An exposed strand poses a double chemical problem: its backbone needs hydrogen-bond partners at the right spacing, while its side chains, some oily and some charged, each need a suitable neighbour. The target here, a NUDIX domain-containing protein from a Dehalococcoidia bacterium, offered such strands near both ends of its sequence. All structures and binding changes below were computed, and none was measured in a laboratory.

Target sequence: MLPVLRLAPRGVEAGAGGDPGDADGMTDPEGLAREGEAYEFRDERSQDWLLSWHSPELPPPEGTRHGSDGICFTPDGSVVLVTQQGTAWEYPGGRPEGDEEWRATLVREVLEEACAVVRSATLLGYSRSVCLKGEEAGLVLVRALWCADVGLKPWRPQHETTGRMVVHPEEVLGRVRNTCEPIDRRAFHEALVARGLA

Starting binder, an 86-residue miniprotein: MITTLDFTQNGKNYQIVMDYDDEETLLTLRHDGRELKVLVDTADMIDDDFLDAFVEAFKNSDVFAGDEKDDHAVGAKQLQELLQSR

Backbone model:
């Protein structure tokens, strides 16, 4: 008889979001960040940040160009997450190299981190992060967020990434590492809108 | 519903495919052209600690070290014993 090992439990939980902080009156009714409104976030190094979401129809907000991240959909509509250490899952992405533009950074990082080829990408907007306290106090960083259609290549890591997870869209917010809940929810919502799913 | 996890341990590549509904999750563990199927209750998969523990047990197991013809029962018992020892 072919054995099927019946094991004890584990599951996917909805994300444990950070407290939106002092921005209560600025959160829209669905918990999505509102254009240009500031939301507080304390990172794992105890630095205090203000995060804001900015429309793709406008120029990038003021700040240092810090890279691109991709909410990447496979042909069957699943989403690709990556991890460097197996405990925190993230959208593939990273900082620009040389003079590459926002989209070029996305394409390169998705290939390197997720072993995936970007076939098309739509800009969703920008996340602007201002560090108020901590070692990086004074930095103003801007990341472009993309919705991408990707094709998966065989998993053959050539970078520091140690894992790739392909999940149903309903599980994304429960799996992806939370930074600032209103911003995280806005970015993913915009990806669903771009896909005709919201 | 299907979730696929690819990961690397000690230079070797592995895959877990989770095929689930509200009641049961079928895990297909893959390495080097071989596979082992494990059935769990989906309610058990809701707990993040179990999946992480399962992945770590799989990474550290010898479930694919044996005879390539039919070692599903042997591999399944080894993995179950590893998880029970915590």
């Amino acid at each position: 008889m072919l054995p099927v090992l019946r094991l004890a439990p584990r599951g996917v939980e909805a994300g444990a979001g950070g407290d939106p902080g002092d921005a209560d009156g600025m959160t829209d009714p669905e918990g999505l960040a509102r254009e240009g409104e500031a939301y507080e976030f304390r990172d794992e190094r105890s630095q205090d940040w203000l995060l804001s979401w900015h429309s793709p129809e406008l120029p990038p907000p003021e700040g240092t160009r810090h890279g691109s991240d991709g909410i990447c959909f496979t042909p069957d509509g699943s989403v690709v997450l990556v991890t460097q250490q197996g405990t925190a899952w993230e959208y593939p992405g990273g900082r620009p190299e040389g003079d590459e533009e926002w989209r070029a950074t996305l394409v390169r990082e998705v290939l390197e981190e997720a072993c995936a080829v970007v076939r098309s990408a739509t800009l969703l907007g920008y996340s602007r992060s201002v560090c108020l306290k901590g070692e990086e106090a004074g930095l103003v960083l801007v990341r472009a967020l993309w919705c991408a259609d990707v094709g998966l290549k065989p998993w053959r890591p050539q970078h520091e990434t140690t894992g790739r997870m392909v999940v149903h869209p309903e599980e994304v917010l429960g799996r992806v590492r939370n930074t600032c809940e209103p911003i995280d929810r806005r970015a993913f919502h915009e990806a669903l809108v771009a896909r005709g799913l919201a | 519903m299907i979730t696929t996890l690819d990961f690397t341990q000690n230079g070797k590549n592995y895959q877990i495919v989770m095929d689930y509904d509200d009641e049961e999750t079928l895990l297909t563990l893959r390495h080097d052209g071989r596979e082992l199927k494990v059935l769990v209750d989906t309610a058990d998969m809701i707990d993040d600690d179990f999946l992480d523990a399962f992945v770590e047990a799989f990474k550290n197991s010898d479930v694919f070290a044996g005879d390539e013809k039919d070692d599903h029962a042997v591999g399944a018992k080894q993995l179950q014993e590893l998880l029970q020892s915590r």

In the starting model, the binder's first strand paired with target Thr162, Arg164 and Val166, and its fourth with target Leu5. Acidic binder side chains met target Arg6, Arg10 and Arg164. Each round made one replacement in the best binder so far, the incumbent.

In the first round, alanine 76 to leucine, in the third helix, improved predicted binding and was kept. Alanine had touched only target Leu5, whereas the longer leucine also reached Arg6 and Leu7, plausibly burying more nonpolar surface. The binder shifted, trading the backbone bond between its Leu39 and target Leu5 for one between its Lys37 and target Ala8.

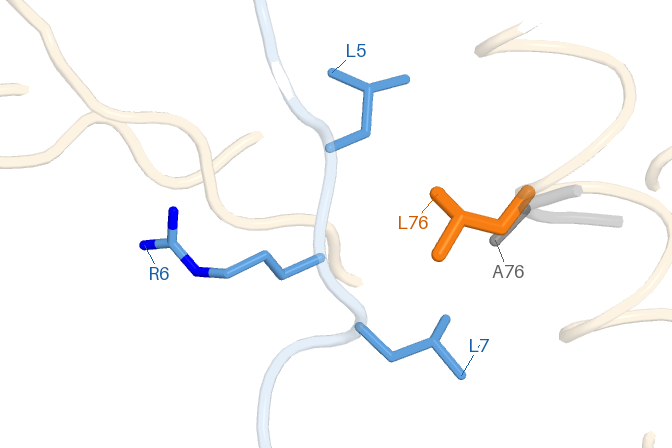
Alanine 76 (gray) to leucine (orange), with target Leu5, Arg6 and Leu7 (blue). Each close-up shows one of several predicted models, with close polar atoms joined by dashes; some don't hold up in repeat predictions, and the text doesn't count them.

Changing alanine 43 to aspartate, in the first helix, was expected to make binding tighter, and it too was carried forward. Neither residue had a steady target partner, so any benefit was presumably indirect. The binder moved again, and its Gln78 gained hydrogen bonds to target Trp89 and the Gly86 backbone.

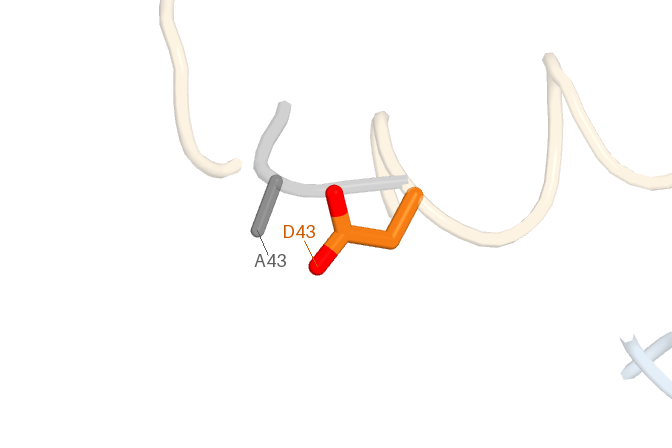
Alanine 43 to aspartate, with no target residue near enough to draw.

With glutamine 78 to aspartate, in the third helix, the modelled grip was far looser than the incumbent's. Glutamine had lain against target Trp89 and hydrogen-bonded to it, Gly86 and Arg175. Aspartate kept none of this, probably because it is shorter and its side chain cannot donate hydrogen bonds.

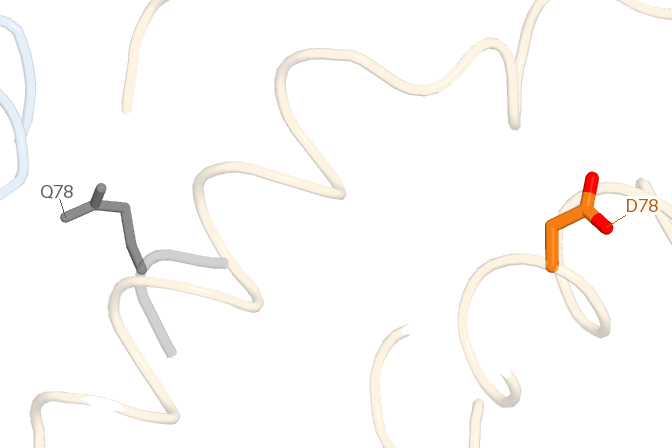
Glutamine 78 to aspartate, with no target residue in range.

Asparagine 13 to aspartate, in the second strand, greatly weakened predicted binding. The neutral amide had rested on target Trp155, while the carboxylate only grazed Trp155 and Pro157. Charge might have been unwelcome beside the ring, but the binder also shifted and lost Gln78 hydrogen bonds, so the cause need not have been local.

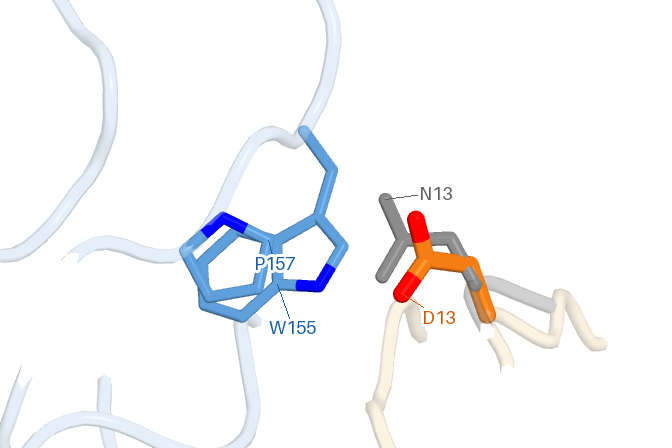
Asparagine 13 to aspartate, beside target Trp155 and Pro157.

Changing leucine 39 to proline, in the fourth strand, was expected to make binding much weaker. In the incumbent, leucine touched target Arg6 and again shared a backbone hydrogen bond with target Leu5. Proline held neither contact, and the binder docked differently. Its lack of a backbone amide hydrogen likely spoiled the strand pairing.

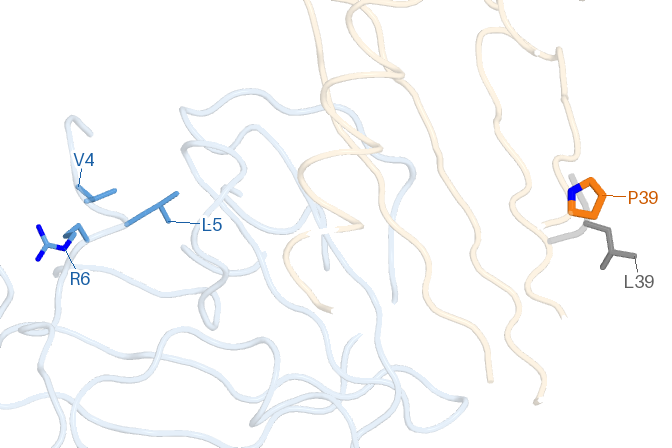
Leucine 39 to proline, with target Val4, Leu5 and Arg6.

With aspartate 47 to glycine, in a loop, the computed grip was much looser. Aspartate had only brushed target Val12, and glycine made no lasting contact. So small a loss hardly explained the result, although added flexibility might have encouraged the accompanying shift, which broke hydrogen bonds from binder Gln78.

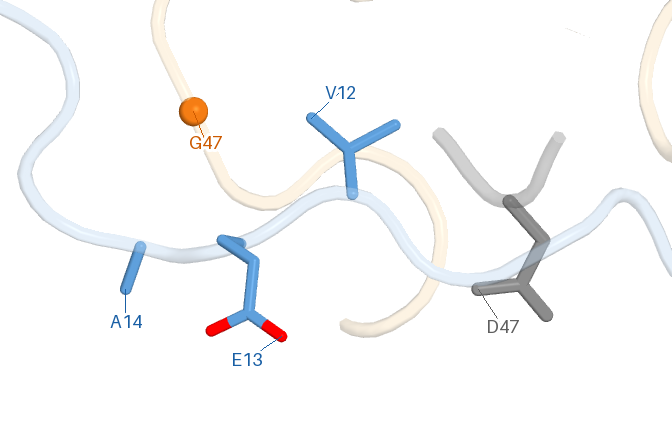
Aspartate 47 to glycine, near target Val12, Glu13 and Ala14.

Leucine 82 to tyrosine, in the third helix, sharply weakened predicted binding. Leucine had nestled among target Met165, Val167, Glu171 and Arg175, whose charged members also offer hydrocarbon stems. Tyrosine engaged none of them steadily, suggesting that its large, rigid ring did not fit.

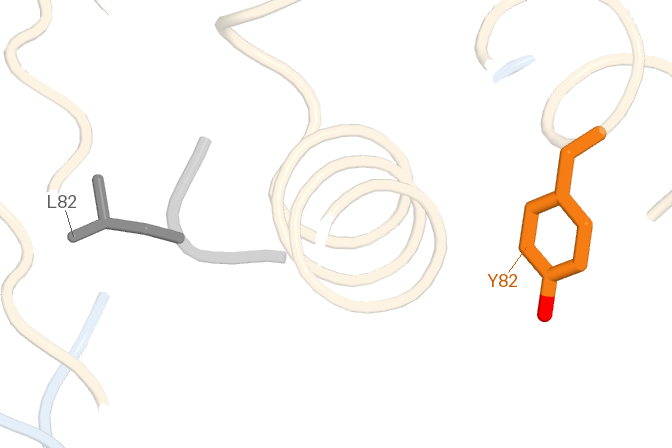
Leucine 82 to tyrosine, with no target residue close enough to show.

Changing leucine 36 to valine, in the fourth strand, was predicted to make binding far weaker. A glancing contact with target Pro3 disappeared, and the shifted binder lost the packing of its Asp6 on target Arg164, along with hydrogen bonds from its Gln78. The shorter, branched valine may have altered the binder's own packing.

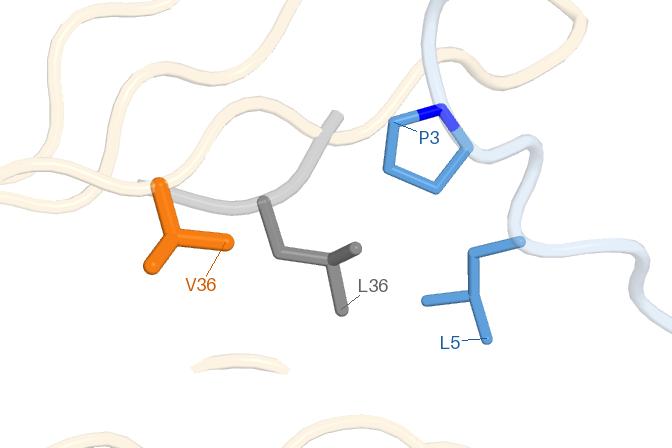
Leucine 36 to valine, near target Pro3 and Leu5.

With lysine 37 to tyrosine, next along that strand, the predicted grip was far looser. Lysine had formed a backbone hydrogen bond with target Leu5. The variant could not be placed reliably on the target, so its contacts offered no explanation.

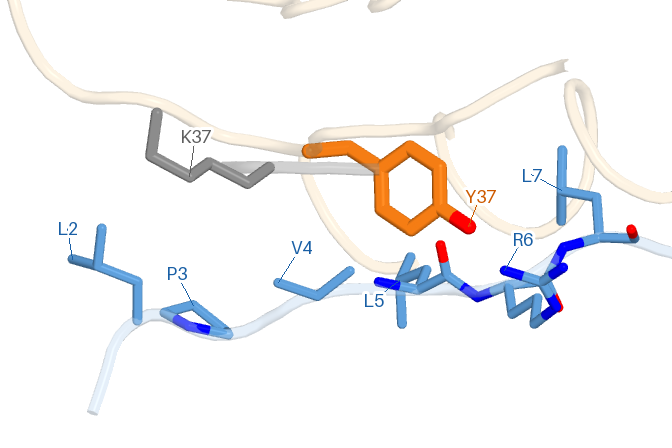
Lysine 37 to tyrosine, overlaid on the incumbent's pose beside target Leu2 through Leu7.

Phenylalanine 50 to glutamate, in the second helix, greatly weakened modelled binding. The ring had covered target Leu7, a nonpolar partner presumably ill suited to a carboxylate, and glutamate found no steady contact. A new salt bridge from binder Asp48 to target Arg175 evidently did not compensate.

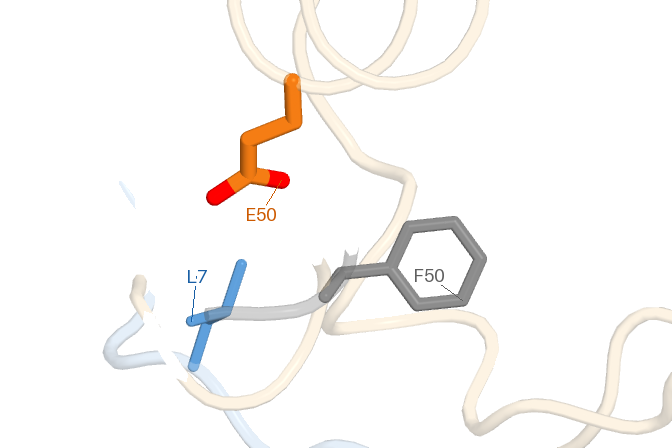
Phenylalanine 50 to glutamate, with target Leu7.

Changing aspartate 47 to alanine was expected to make binding much weaker. The loop's faint touch on target Val12 vanished, and binder Gln78 and Leu82 lost contacts as the pose shifted. Since alanine is less flexible than glycine, flexibility alone seemed unlikely to explain both results.

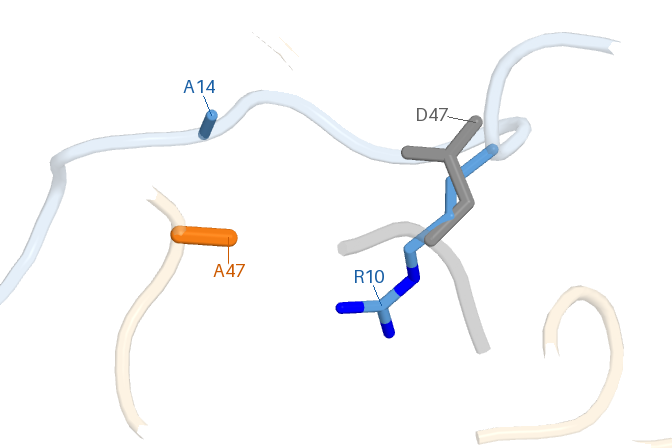
Aspartate 47 to alanine, near target Arg10 and Ala14.

With valine 40 to isoleucine, in the fourth strand, the computed grip was far looser. Valine had sat against target Leu7, but isoleucine, although also nonpolar, lost that contact as the binder moved. There may have been no room for an extra carbon.

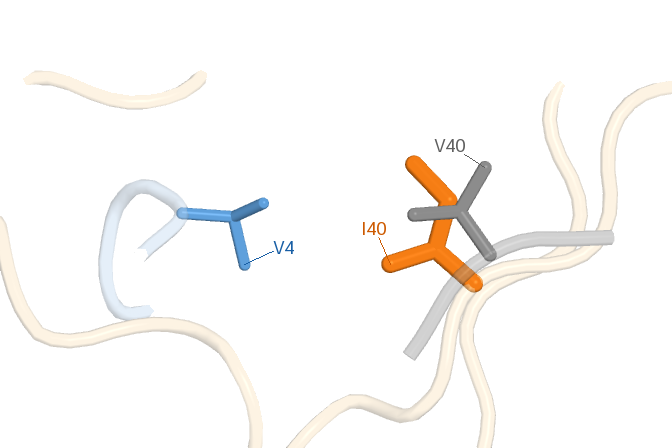
Valine 40 to isoleucine, with target Val4.

Aspartate 47 to asparagine severely weakened predicted binding. The amide lost the light contact with target Val12, and the displaced binder gained contacts at target Glu13 and Ala14 while losing bonds to Gly86 and Trp89. All three neutral substitutes had fared badly, even this close match in shape, suggesting that the negative charge mattered.

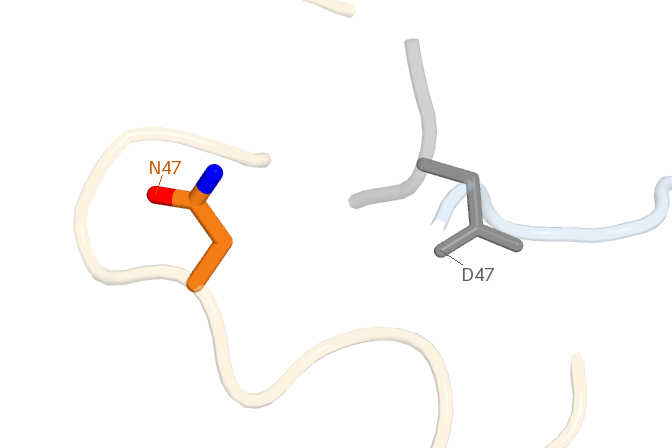
Aspartate 47 to asparagine, with no target residue within drawing distance.

Changing histidine 72 to phenylalanine, in the third helix, was predicted to make binding tighter, and it joined Leu76 and Asp43 in a new incumbent. Neither ring touched the target consistently, so the contacts left the gain unexplained. Better packing within the binder was one possibility.

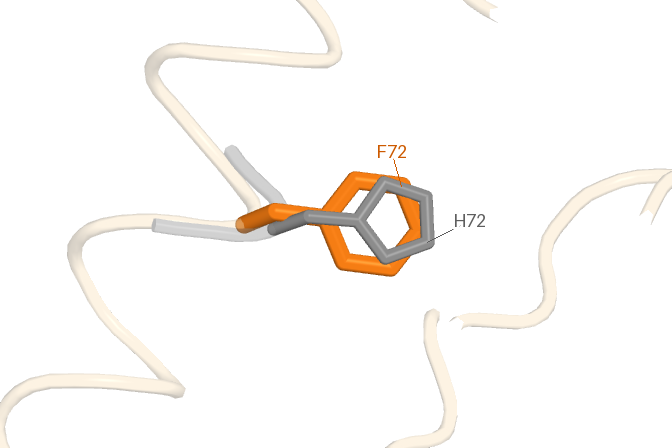
Histidine 72 to phenylalanine, with no target residue near enough to appear.

With asparagine 13 to aspartate, now tried on this incumbent, the modelled grip was about as tight as before, and asparagine stayed. Both side chains lay against target Trp155. The earlier penalty therefore seemed to depend on the rest of the binder more than on any intolerance of charge here.

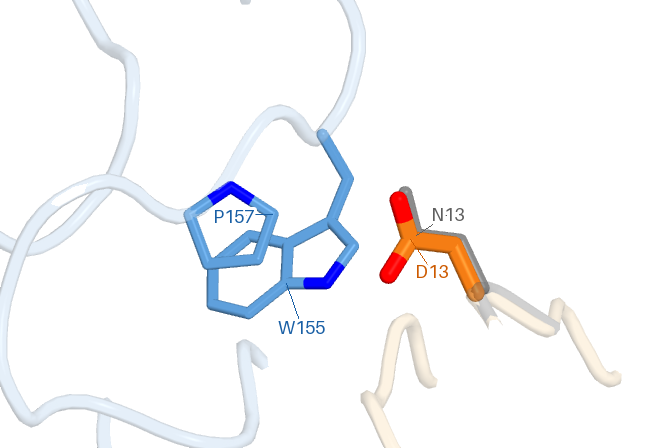
Asparagine 13 to aspartate in the Phe72 binder, with target Trp155 and Pro157.

Leucine 82 to asparagine greatly weakened predicted binding. In this incumbent leucine leaned on target Glu171 and Arg175. Asparagine touched target Met165 and Arg175, but binder Gln78, a helical turn away, lost its hydrogen bonds to target Trp89 and Arg175. Taken with the tyrosine result, this suggested a need for a medium-sized, nonpolar side chain to seat the helix.

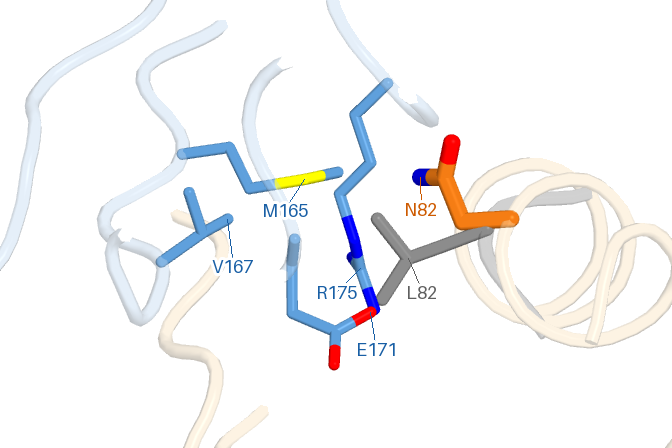
Leucine 82 to asparagine, among target Met165, Val167, Glu171 and Arg175.

Changing aspartate 62 to glutamate, in a loop, was expected to make binding far weaker. Neither acid had a steady target partner, so no direct contact accounted for this. Elsewhere, binder Met1 left target His168, binder Gln78 stopped packing against target Trp89, and binder Glu81 lost its salt bridge to target Arg175.

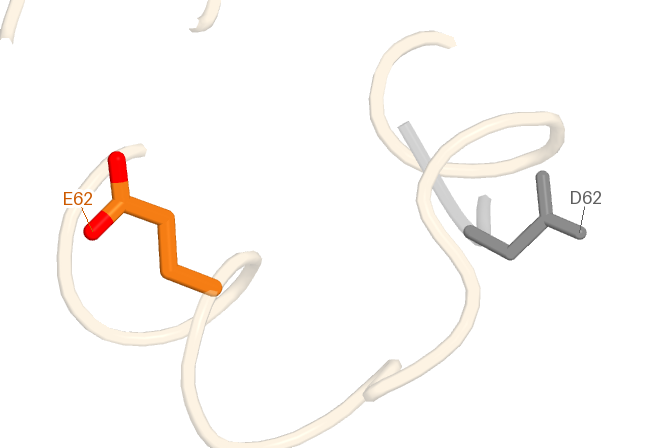
Aspartate 62 to glutamate, with no target residue close enough to include.

The best design combined alanine 76 to leucine, alanine 43 to aspartate and histidine 72 to phenylalanine. Its predicted binding was far better than the starting binder's, and its interface was modelled with confidence. Yet none of the three new side chains held a steady target contact in that model, suggesting that they acted through the binder's shape or placement.

Final binder: MITTLDFTQNGKNYQIVMDYDDEETLLTLRHDGRELKVLVDTDDMIDDDFLDAFVEAFKNSDVFAGDEKDDFAVGLKQLQELLQSR

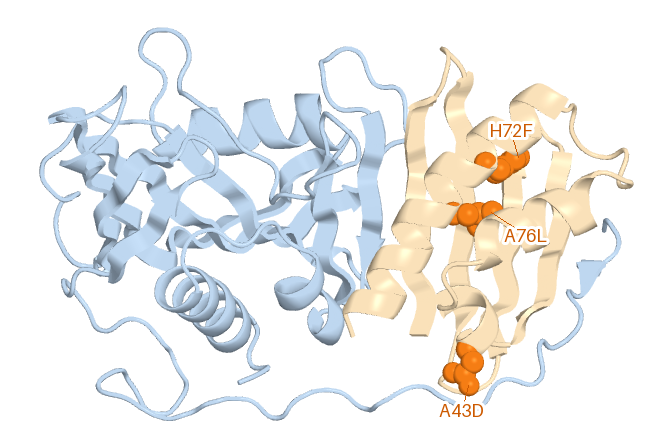
The final complex, with the target pale blue, the binder pale orange and the replaced side chains as orange spheres.

Overall, the predictions favored a binder that paired backbones with both target segments: binder Thr4, Asp6 and Thr8 with target Val166, Arg164 and Thr162, and binder Lys37 and Leu39 with target Leu5. Nonpolar side chains accompanied this pairing, with binder Leu5 against target Trp89 and Met165, and binder Val40 and Phe50 against target Leu7. On the third helix, the models preferred a long, neutral amide at position 78 for target Gly86, Trp89 and Arg175, and leucine at 82 for target Glu171 and Arg175. Binder acids met the target's arginines, Glu24 and Asp41 at Arg6, Asp49 at Arg10, Asp6 at Arg164 and Glu81 at Arg175, although no round tested these pairs directly.

The predictions disfavored proline in the pairing fourth strand, acids at binder positions 50 and 78, and a bulky ring or small polar group at 82. They also argued against disturbing binder Leu36, Lys37, Val40, Asp47 and Asp62, even where the replacement looked conservative or the residue scarcely met the target.